The starting design was a nanobody modelled against a helical face of an acyl-CoA dehydrogenase from Burkholderiales.

Target sequence: MLLEVLTPIAKSWPSEWCLEANSLAIQVHGGYGYTRDFPVEQYWRDNRLNMIHEGTHGIQGLDLLGRKVVMDGGAGLKLLATTIHHTIARAGQAAGLAEHGAALAAALQRLGAATQAAWSTGEPEDALANATPYLQAFGHVVLAWTWLEVALAAQAAAGQPAAFVQGKLQACRYFFAFELPKIDAWLGVVASRSAVCRDMQEDWF

Starting nanobody: QVQLQESGGGLVQAGGSLRLSCAASGSLDSDDAFGWYRQAPGKQREFVAISSDRRIEYAGSVKGRFTISRDNAKNTVYLQMNSLEPEDTAVYYCNVLKFFSQYWGQGTQVTVSA

Folding the sequences together gives this model.
């Protein structure tokens, strides 16, 4: 169930992530293997069939917002949301990470409000009008959660060099300061149910 | 749209017990997550407990003393607080997570006297 929610993000996001992540995630050292309960790297690897060559980000956004959000009464989204909130709770007890936890909670709230606004008319055409920015925002929330989990693991890692730990903490701070705020613009479009793209006529090209 | 109303706060002697209740109205599913937070005067709001289908977590400072529970038939969440200490004095807030949206109650005051 959780995998079904994350699959559209994993299929679409890695191509953009590789451009940004090379400057942030280069410092991966051997302390963070594939033994985590929810390993981000494993999801990227398992779903990283060349997303540049797959269908468009629009198709993945439509699958996420049109099907995965409503599938089984939103059970997959509820599981994701509660999993993220458990991470936020742990972050609230970790030195220097409580503010990231608070930012992630606020981002999750905004994502939920935009999801609800997109579906507020009950018409699929209105809800799906802005699926691409929705996928981008959703992906950023998931990546912020992933960075918070990495930061928590880095602080708990015994025997790791201080430079390794500080590198992970700094990458987390970077994502929360520079990348996570971008969701506000994307979710603004989603919540507006803008018809600009939907109303485009073929003969205007 | 979920409205939350806490009750059960009050004044108690150190070592005593209280049970907080949080009645929810509106549309709730049985697998929605519930939590408790608290805020002491001059301090930031802090996590106390969260309960979801798969797990319950407590803040380290309350673990073993506090118990979160829920009654799905009544749409009510509880926080049983035992072995209360003066440091537990705070306004306690109920929290419900429905999808990605968080809903908060207005809070109930708990005061633990020495």
């Amino acid at each position: 169930m959780l995998l079904e929610v994350l699959t559209p993000i994993a299929k679409s996001w890695p191509s953009e992530w590789c451009l940004e992540a090379n400057s942030l995630a280069i410092q991966v050292h051997g302390g963070y293997g594939y033994t985590r309960d929810f390993p981000v790297e494993q999801y990227w690897r398992d779903n990283r069939l060349n997303m540049i060559h797959e269908g468009t980000h629009g198709i993945q956004g439509l699958d996420l917002l049109g099907r995965k959000v409503v599938m089984d009464g939103g059970a997959g989204l509820k599981l994701l949301a509660t999993t993220i909130h458990h991470t936020i709770a742990r972050a609230g007890q970790a030195a220097g990470l409580a503010e990231h936890g608070a930012a992630l909670a606020a981002a999750l709230q905004r994502l939920g409000a935009a999801t609800q606004a997109a579906w507020s008319t009950g018409e699929p055409e209105d809800a799906l009008a802005n699926a691409t920015p929705y996928l981008q925002a959703f992906g950023h929330v998931v990546l912020a959660w992933t960075w918070l989990e990495v930061a928590l693991a880095a602080q708990a890692a015994a025997g790791q060099p201080a430079a390794f730990v500080q590198g992970k903490l700094q990458a987390c701070r970077y994502f929360f300061a520079f990348e996570l705020p971008k969701i506000d613009a994307w979710l603004g479009v989603v919540a507006s149910r803008s018809a600009v793209c939907r109303d485009m006529q073929e003969d205007w090209f | 749209q979920v409205q939350l109303q806490e009750s059960g706060g009050g004044l108690v002697q150190a070592g005593g017990s209280l049970r907080l209740s949080c009645a929810a109205s509106g549309s709730l599913d049985s697998d929605d997550a519930f939590g408790w937070y608290r805020q002491a005067p001059g301090k930031q709001r802090e996590f106390v407990a969260i309960s979801s289908d798969r797990r319950i977590e407590y803040a380290g400072s309350v673990k073993g003393r506090f118990t979160i529970s829920r009654d799905n038939a009544k749409n009510t969440v509880y926080l049983q607080m035992n072995s209360l200490e003066p440091e537990d004095t705070a306004v306690y807030y109920c929290n419900v997570l429905k999808f990605f949206s968080q809903y908060w109650g207005q809070g109930t005051q708990v005061t633990v006297s020495a």

Numbering runs sequentially along each chain, without an antibody scheme. The binder's CDR1 aspartates D29, D31 and D32 formed salt bridges with target K78, while CDR2 gathered around target H86. In CDR3, L97 lay across target A81, T82 and H85, and F100 sat in a largely hydrophobic patch around target L108. Framework residues reached target A89 and Q93.

All structures and binding changes here were computed from modelled interfaces, and none was measured.

## Step 1: R55K and E57D

Both CDR2 residues had packed against target H86 and hydrogen-bonded to it. Predicted binding improved, and the pair entered the baseline. D57 kept its hydrogen bond, while K55 kept only the packing and lay near the like-charged target R90. The contacts do not explain the gain.

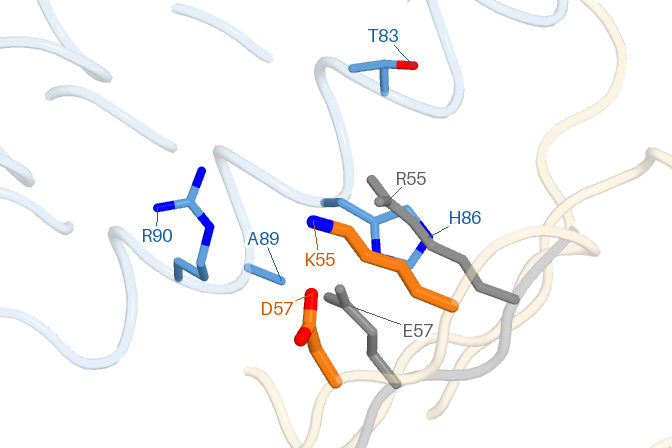
R55K and E57D near target T83, H86, A89 and R90, with old side chains gray, new ones orange and target residues blue. Dashes in these pictures mark polar contacts in a single prediction; only those that persist from model to model count as bonds in the text.

## Step 2: A33G and D57Y

A33 in CDR1 had grazed target T82, and D57 had hydrogen-bonded to target H86. Predicted binding was sharply reduced, with no reliable placement of the binder. Glycine may have loosened CDR1, or tyrosine may have been too bulky for the aspartate's place.

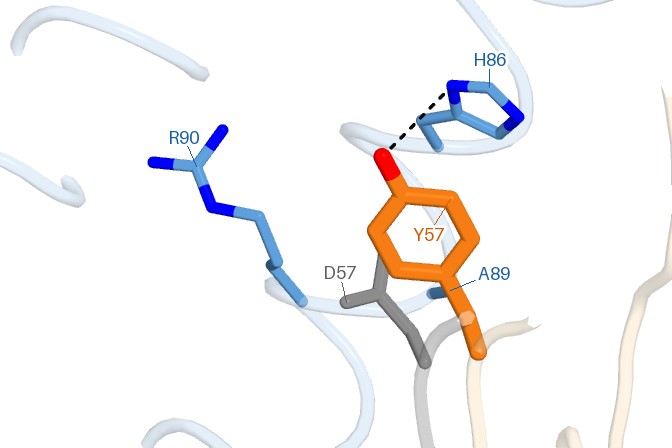
D57Y beside target H86, A89 and R90.

## Step 3: S51T, F100I and Q102L

S51 in CDR2 had no lasting contact. In CDR3, F100 had nestled among target L77, A81, L108, L111, G112 and F138, and Q102 had rested on target H85. These swaps greatly reduced predicted binding and left the pose uncertain. Loss of the broad aromatic ring was a plausible cause, though not an isolated one.

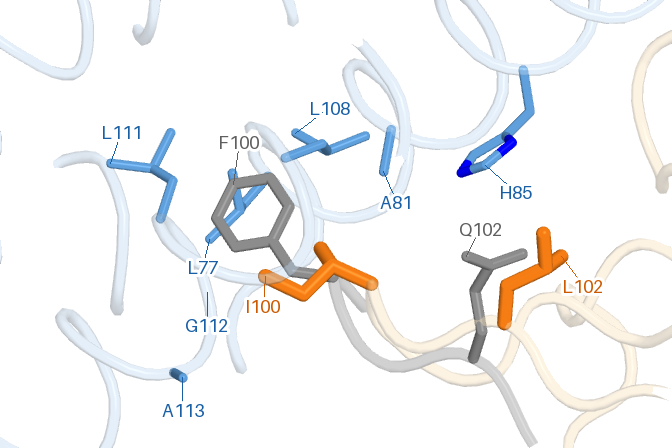
F100I and Q102L with target A81, H85, L108, L111 and G112.

## Step 4: D32E and F99L

D32 had paired with target K78, and F99 in CDR3 had covered target G73, G74 and K78 in this baseline. Predicted binding was reduced. L99 shifted to target L77, and E32 held no steady contact. Glutamate kept the charge, but its extra length probably spoiled the salt bridge geometry.

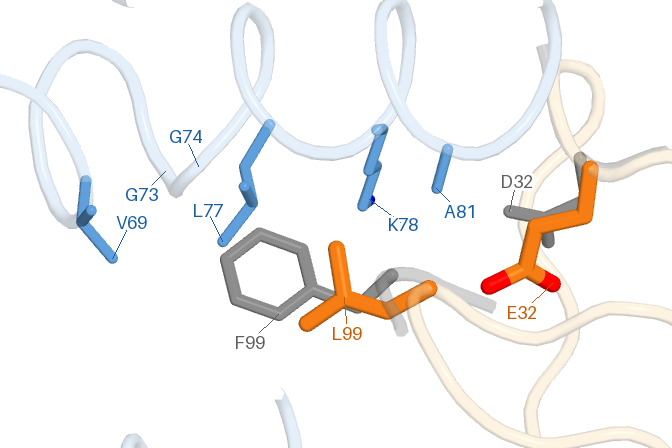
F99L and D32E near target G73, G74, L77 and K78.

## Step 5: F99L and Q102E

F99 had lain against target G73, G74 and K78, and Q102 against target H85. The model gave reduced binding and no dependable pose. A negative charge beside that histidine may have been unfavorable, but the leucine could also have contributed.

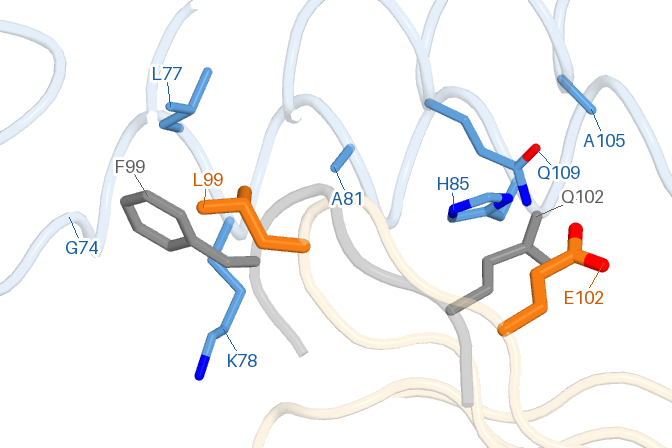
F99L and Q102E with target G74, K78, H85 and Q109.

## Step 6: D31P and F99P

Both old residues had met target K78, D31 by charge and F99 by packing. With the prolines, predicted binding was reduced. Neither kept a steady contact, and the binder's D29 and D32 also lost their salt bridges. Proline restricts the backbone, so the loops may have been bent away from the lysine.

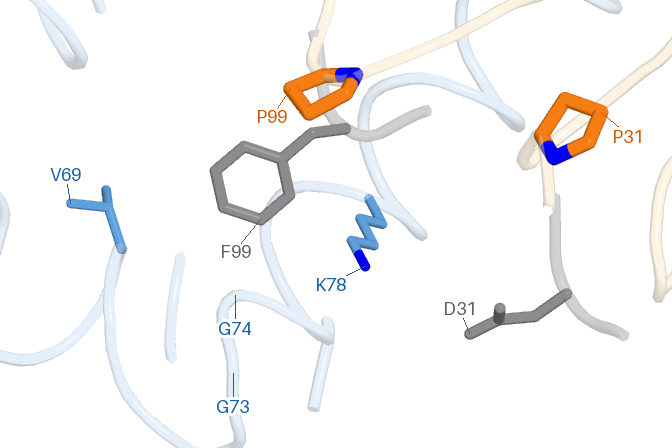
F99P and D31P near target G73, G74 and K78.

## Step 7: K55R and F99L

K55 had leaned on target H86 near R90, and F99 on target G73, G74 and K78. Predicted binding was essentially unchanged, so the baseline stood. R55 sat as the lysine had, and L99 packed on target L77 and K78. Leucine thus looked tolerable, pointing to D32E and Q102E as the likelier liabilities earlier, unless the arginine masked a cost.

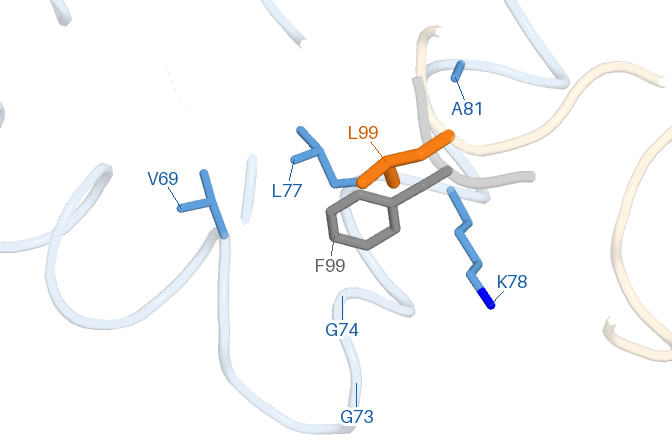
F99L among target G73, G74, L77 and K78.

## Step 8: D31W and F99Q

These swaps removed D31's salt bridge to target K78 and F99's ring from beside it. Computed binding held about level, and neither was kept. W31 found no stable partner, and Q99 only brushed target A81. The binder's D29 and D32 lost their salt bridges, but its D53 formed one with target K78, which perhaps compensated.

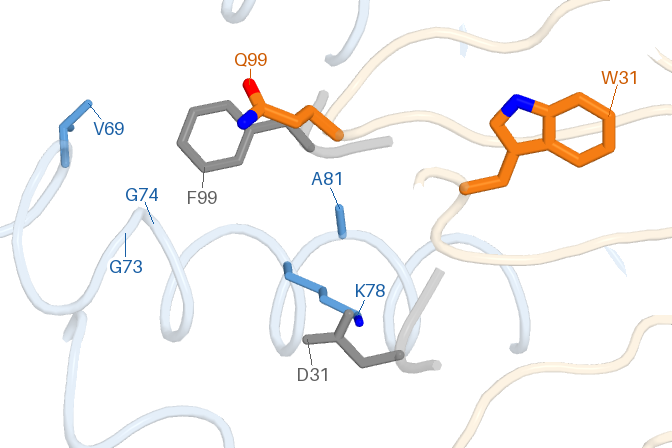
F99Q and D31W near target G74, K78 and A81.

## Step 9: S52T and Q102T

S52 in CDR2 had touched target T82 and hydrogen-bonded to target H86, while Q102 had packed on target H85. Predicted binding was heavily reduced, and the pose became unreliable. Threonine retains serine's hydroxyl, but its added methyl may have crowded the helix. Shortening residue 102 could also have mattered.

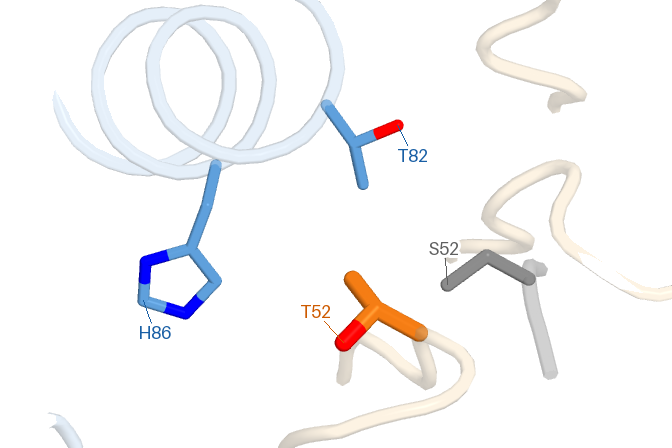
S52T against target T82 and H86.

## Step 10: R54Y and Q102R

R54 in CDR2 had contacted target L79, and Q102 target H85. The pair improved predicted binding and joined the baseline. Y54 packed on target L79 and H86 and hydrogen-bonded to target T83, while R102 stayed on H85. The ring's wider coverage of the helix seemed the likelier source of the gain.

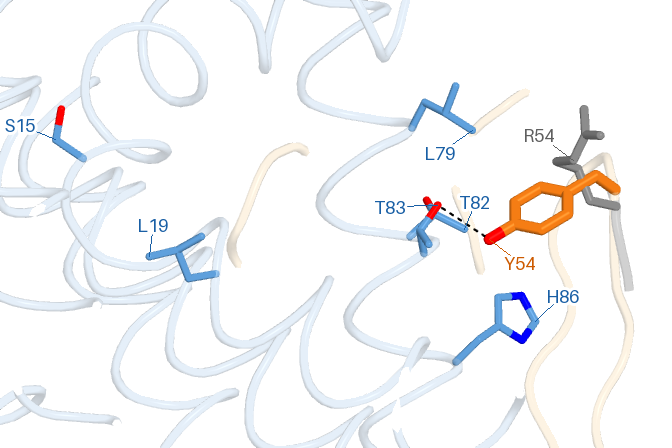
R54Y with target L79, T82, T83 and H86.

## Step 11: L97T and F100V

L97 had spanned target A81, T82 and H85, and F100 had filled the hydrophobic patch. A large reduction in predicted binding followed. T97 retained only target H85, and V100 touched target L108, Q109 and G112 but no longer reached L111 or F138. The binder's D29 and D32 lost their salt bridges too. Valine was probably too small for the patch.

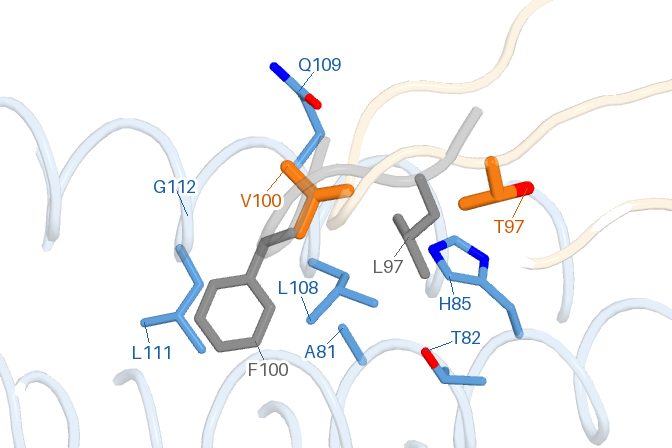
F100V and L97T with target A81, H85, L108, L111 and G112.

## Step 12: L97G and R102Q

L97 had covered target A81, T82 and H85, with R102 also on H85. Predicted binding was improved, making this the baseline. Q102 kept that contact, while G97 hardly touched the histidine. Elsewhere, the binder's D31 gained a backbone hydrogen bond to target T82, A33 reached target H85 and I50 reached target A89, although Y54 lost its hydrogen bond. Removing the leucine may have let neighboring loops settle closer.

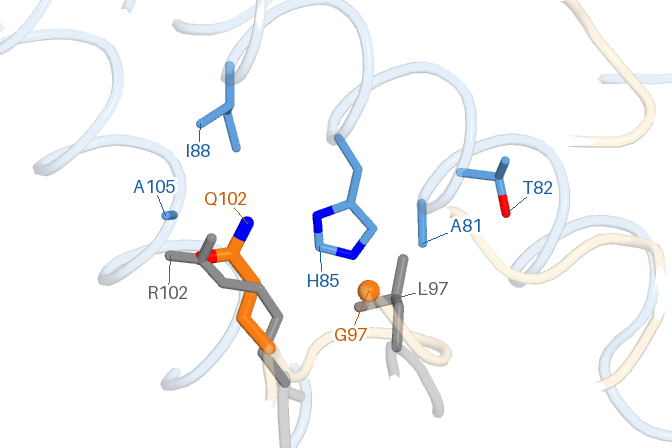
R102Q and L97G near target A81, T82 and H85.

## Step 13: F34M, Y54W and K55R

F34 in CDR1 had no steady contact, Y54 now only skimmed target T83 and H86, and K55 rested on H86. Together the swaps improved predicted binding, and all were carried forward. W54 spread over target L79, T82, T83 and H86, while M34 stayed off the target and R55 matched the lysine's contacts. The binder's A33 and Q102 left target H85. The larger indole ring was the likeliest contributor, though it was not tested alone.

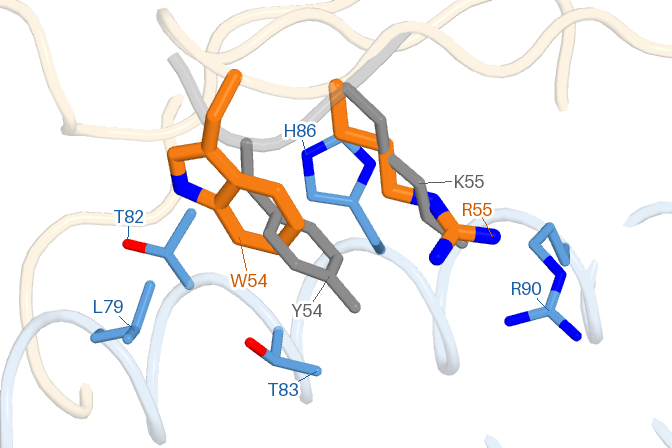
Y54W and K55R with target L79, T82, T83, H86 and R90.

## Step 14: R55Q, Y58T and F100L

In CDR2, R55 had packed on target H86 and Y58 had grazed target Q93. F100 had occupied its patch, with a backbone hydrogen bond to target Q109. Predicted binding was strongly reduced, and no trustworthy pose emerged. As with isoleucine and valine, an aliphatic side chain may have been a poor substitute for F100's ring, although the CDR2 swaps could share the blame.

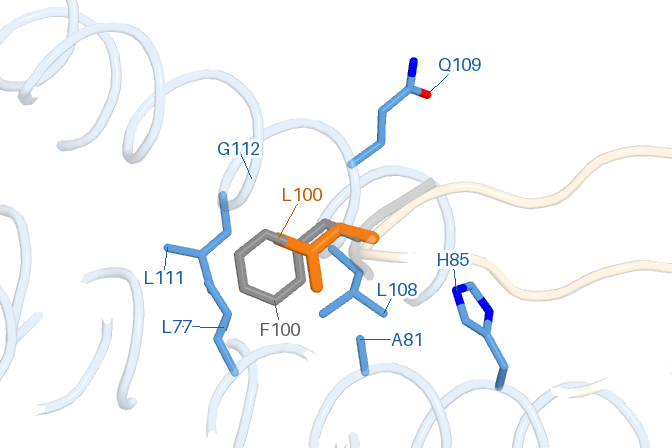
F100L among target A81, L108, Q109, L111 and G112.

## Step 15: D32E, A59P and G97L

D32 had paired with target K78, while A59 in CDR2 and G97 had lightly touched target Q93 and H85, respectively. Here predicted binding was markedly reduced. P59 packed on Q93 and L97 regained target A81, T82 and H85, but E32 lost the salt bridge and D31 its backbone hydrogen bond. The restored leucine may have pushed CDR1 back, compounding the glutamate's poor fit.

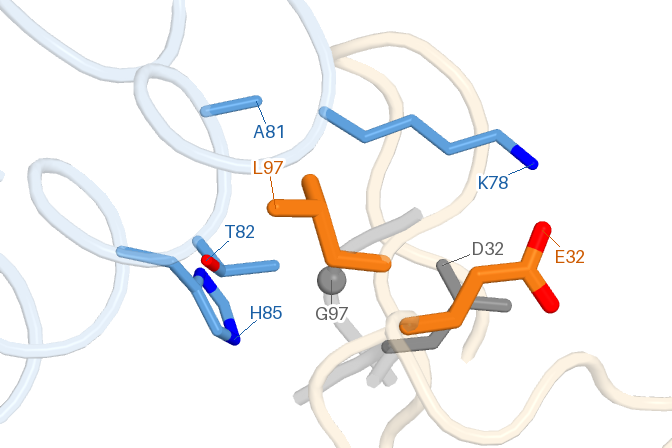
G97L and D32E with target K78, A81, T82 and H85.

## What this target wants

The best design came from step 13 and differed from the start by F34M, R54W, E57D and L97G. Its predicted binding was greatly improved, and its modelled interface was confident.

Final nanobody: QVQLQESGGGLVQAGGSLRLSCAASGSLDSDDAMGWYRQAPGKQREFVAISSDWRIDYAGSVKGRFTISRDNAKNTVYLQMNSLEPEDTAVYYCNVGKFFSQYWGQGTQVTVSA

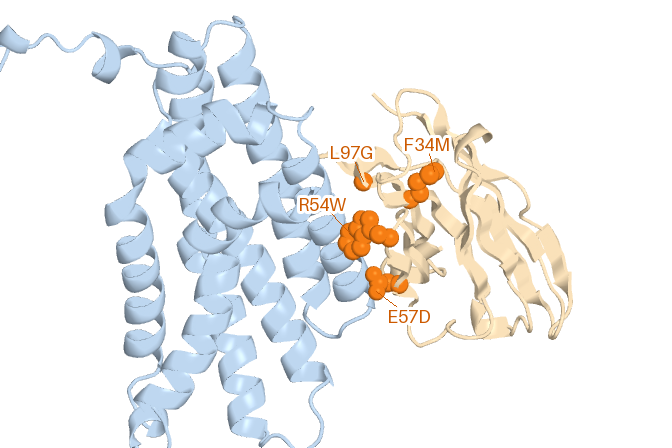
The final complex, with the target pale blue, the binder pale orange and side chains that differ from the start as orange spheres.

The predictions favored phenylalanine at binder position 100, against target A81, L108, L111 and G112, and a large aromatic at 54, along target L79 to H86. They favored small hydrogen-bonding side chains, S52 and D57, at target H86, with arginine or lysine at 55. Acidic residues suited target K78, particularly aspartate at 32. Glycine at 97 appeared to make useful room, while the binder's F47, I50 and G60 held the helix toward target Q93. Positions 31 and 99 were more forgiving.

The predictions argued against aliphatic residues at 100, glutamate at 32, extra bulk at 52 or 57, prolines at 31 and 99, and leucine, glutamate or threonine at 102. Every swap came with others, so these preferences remain inferences.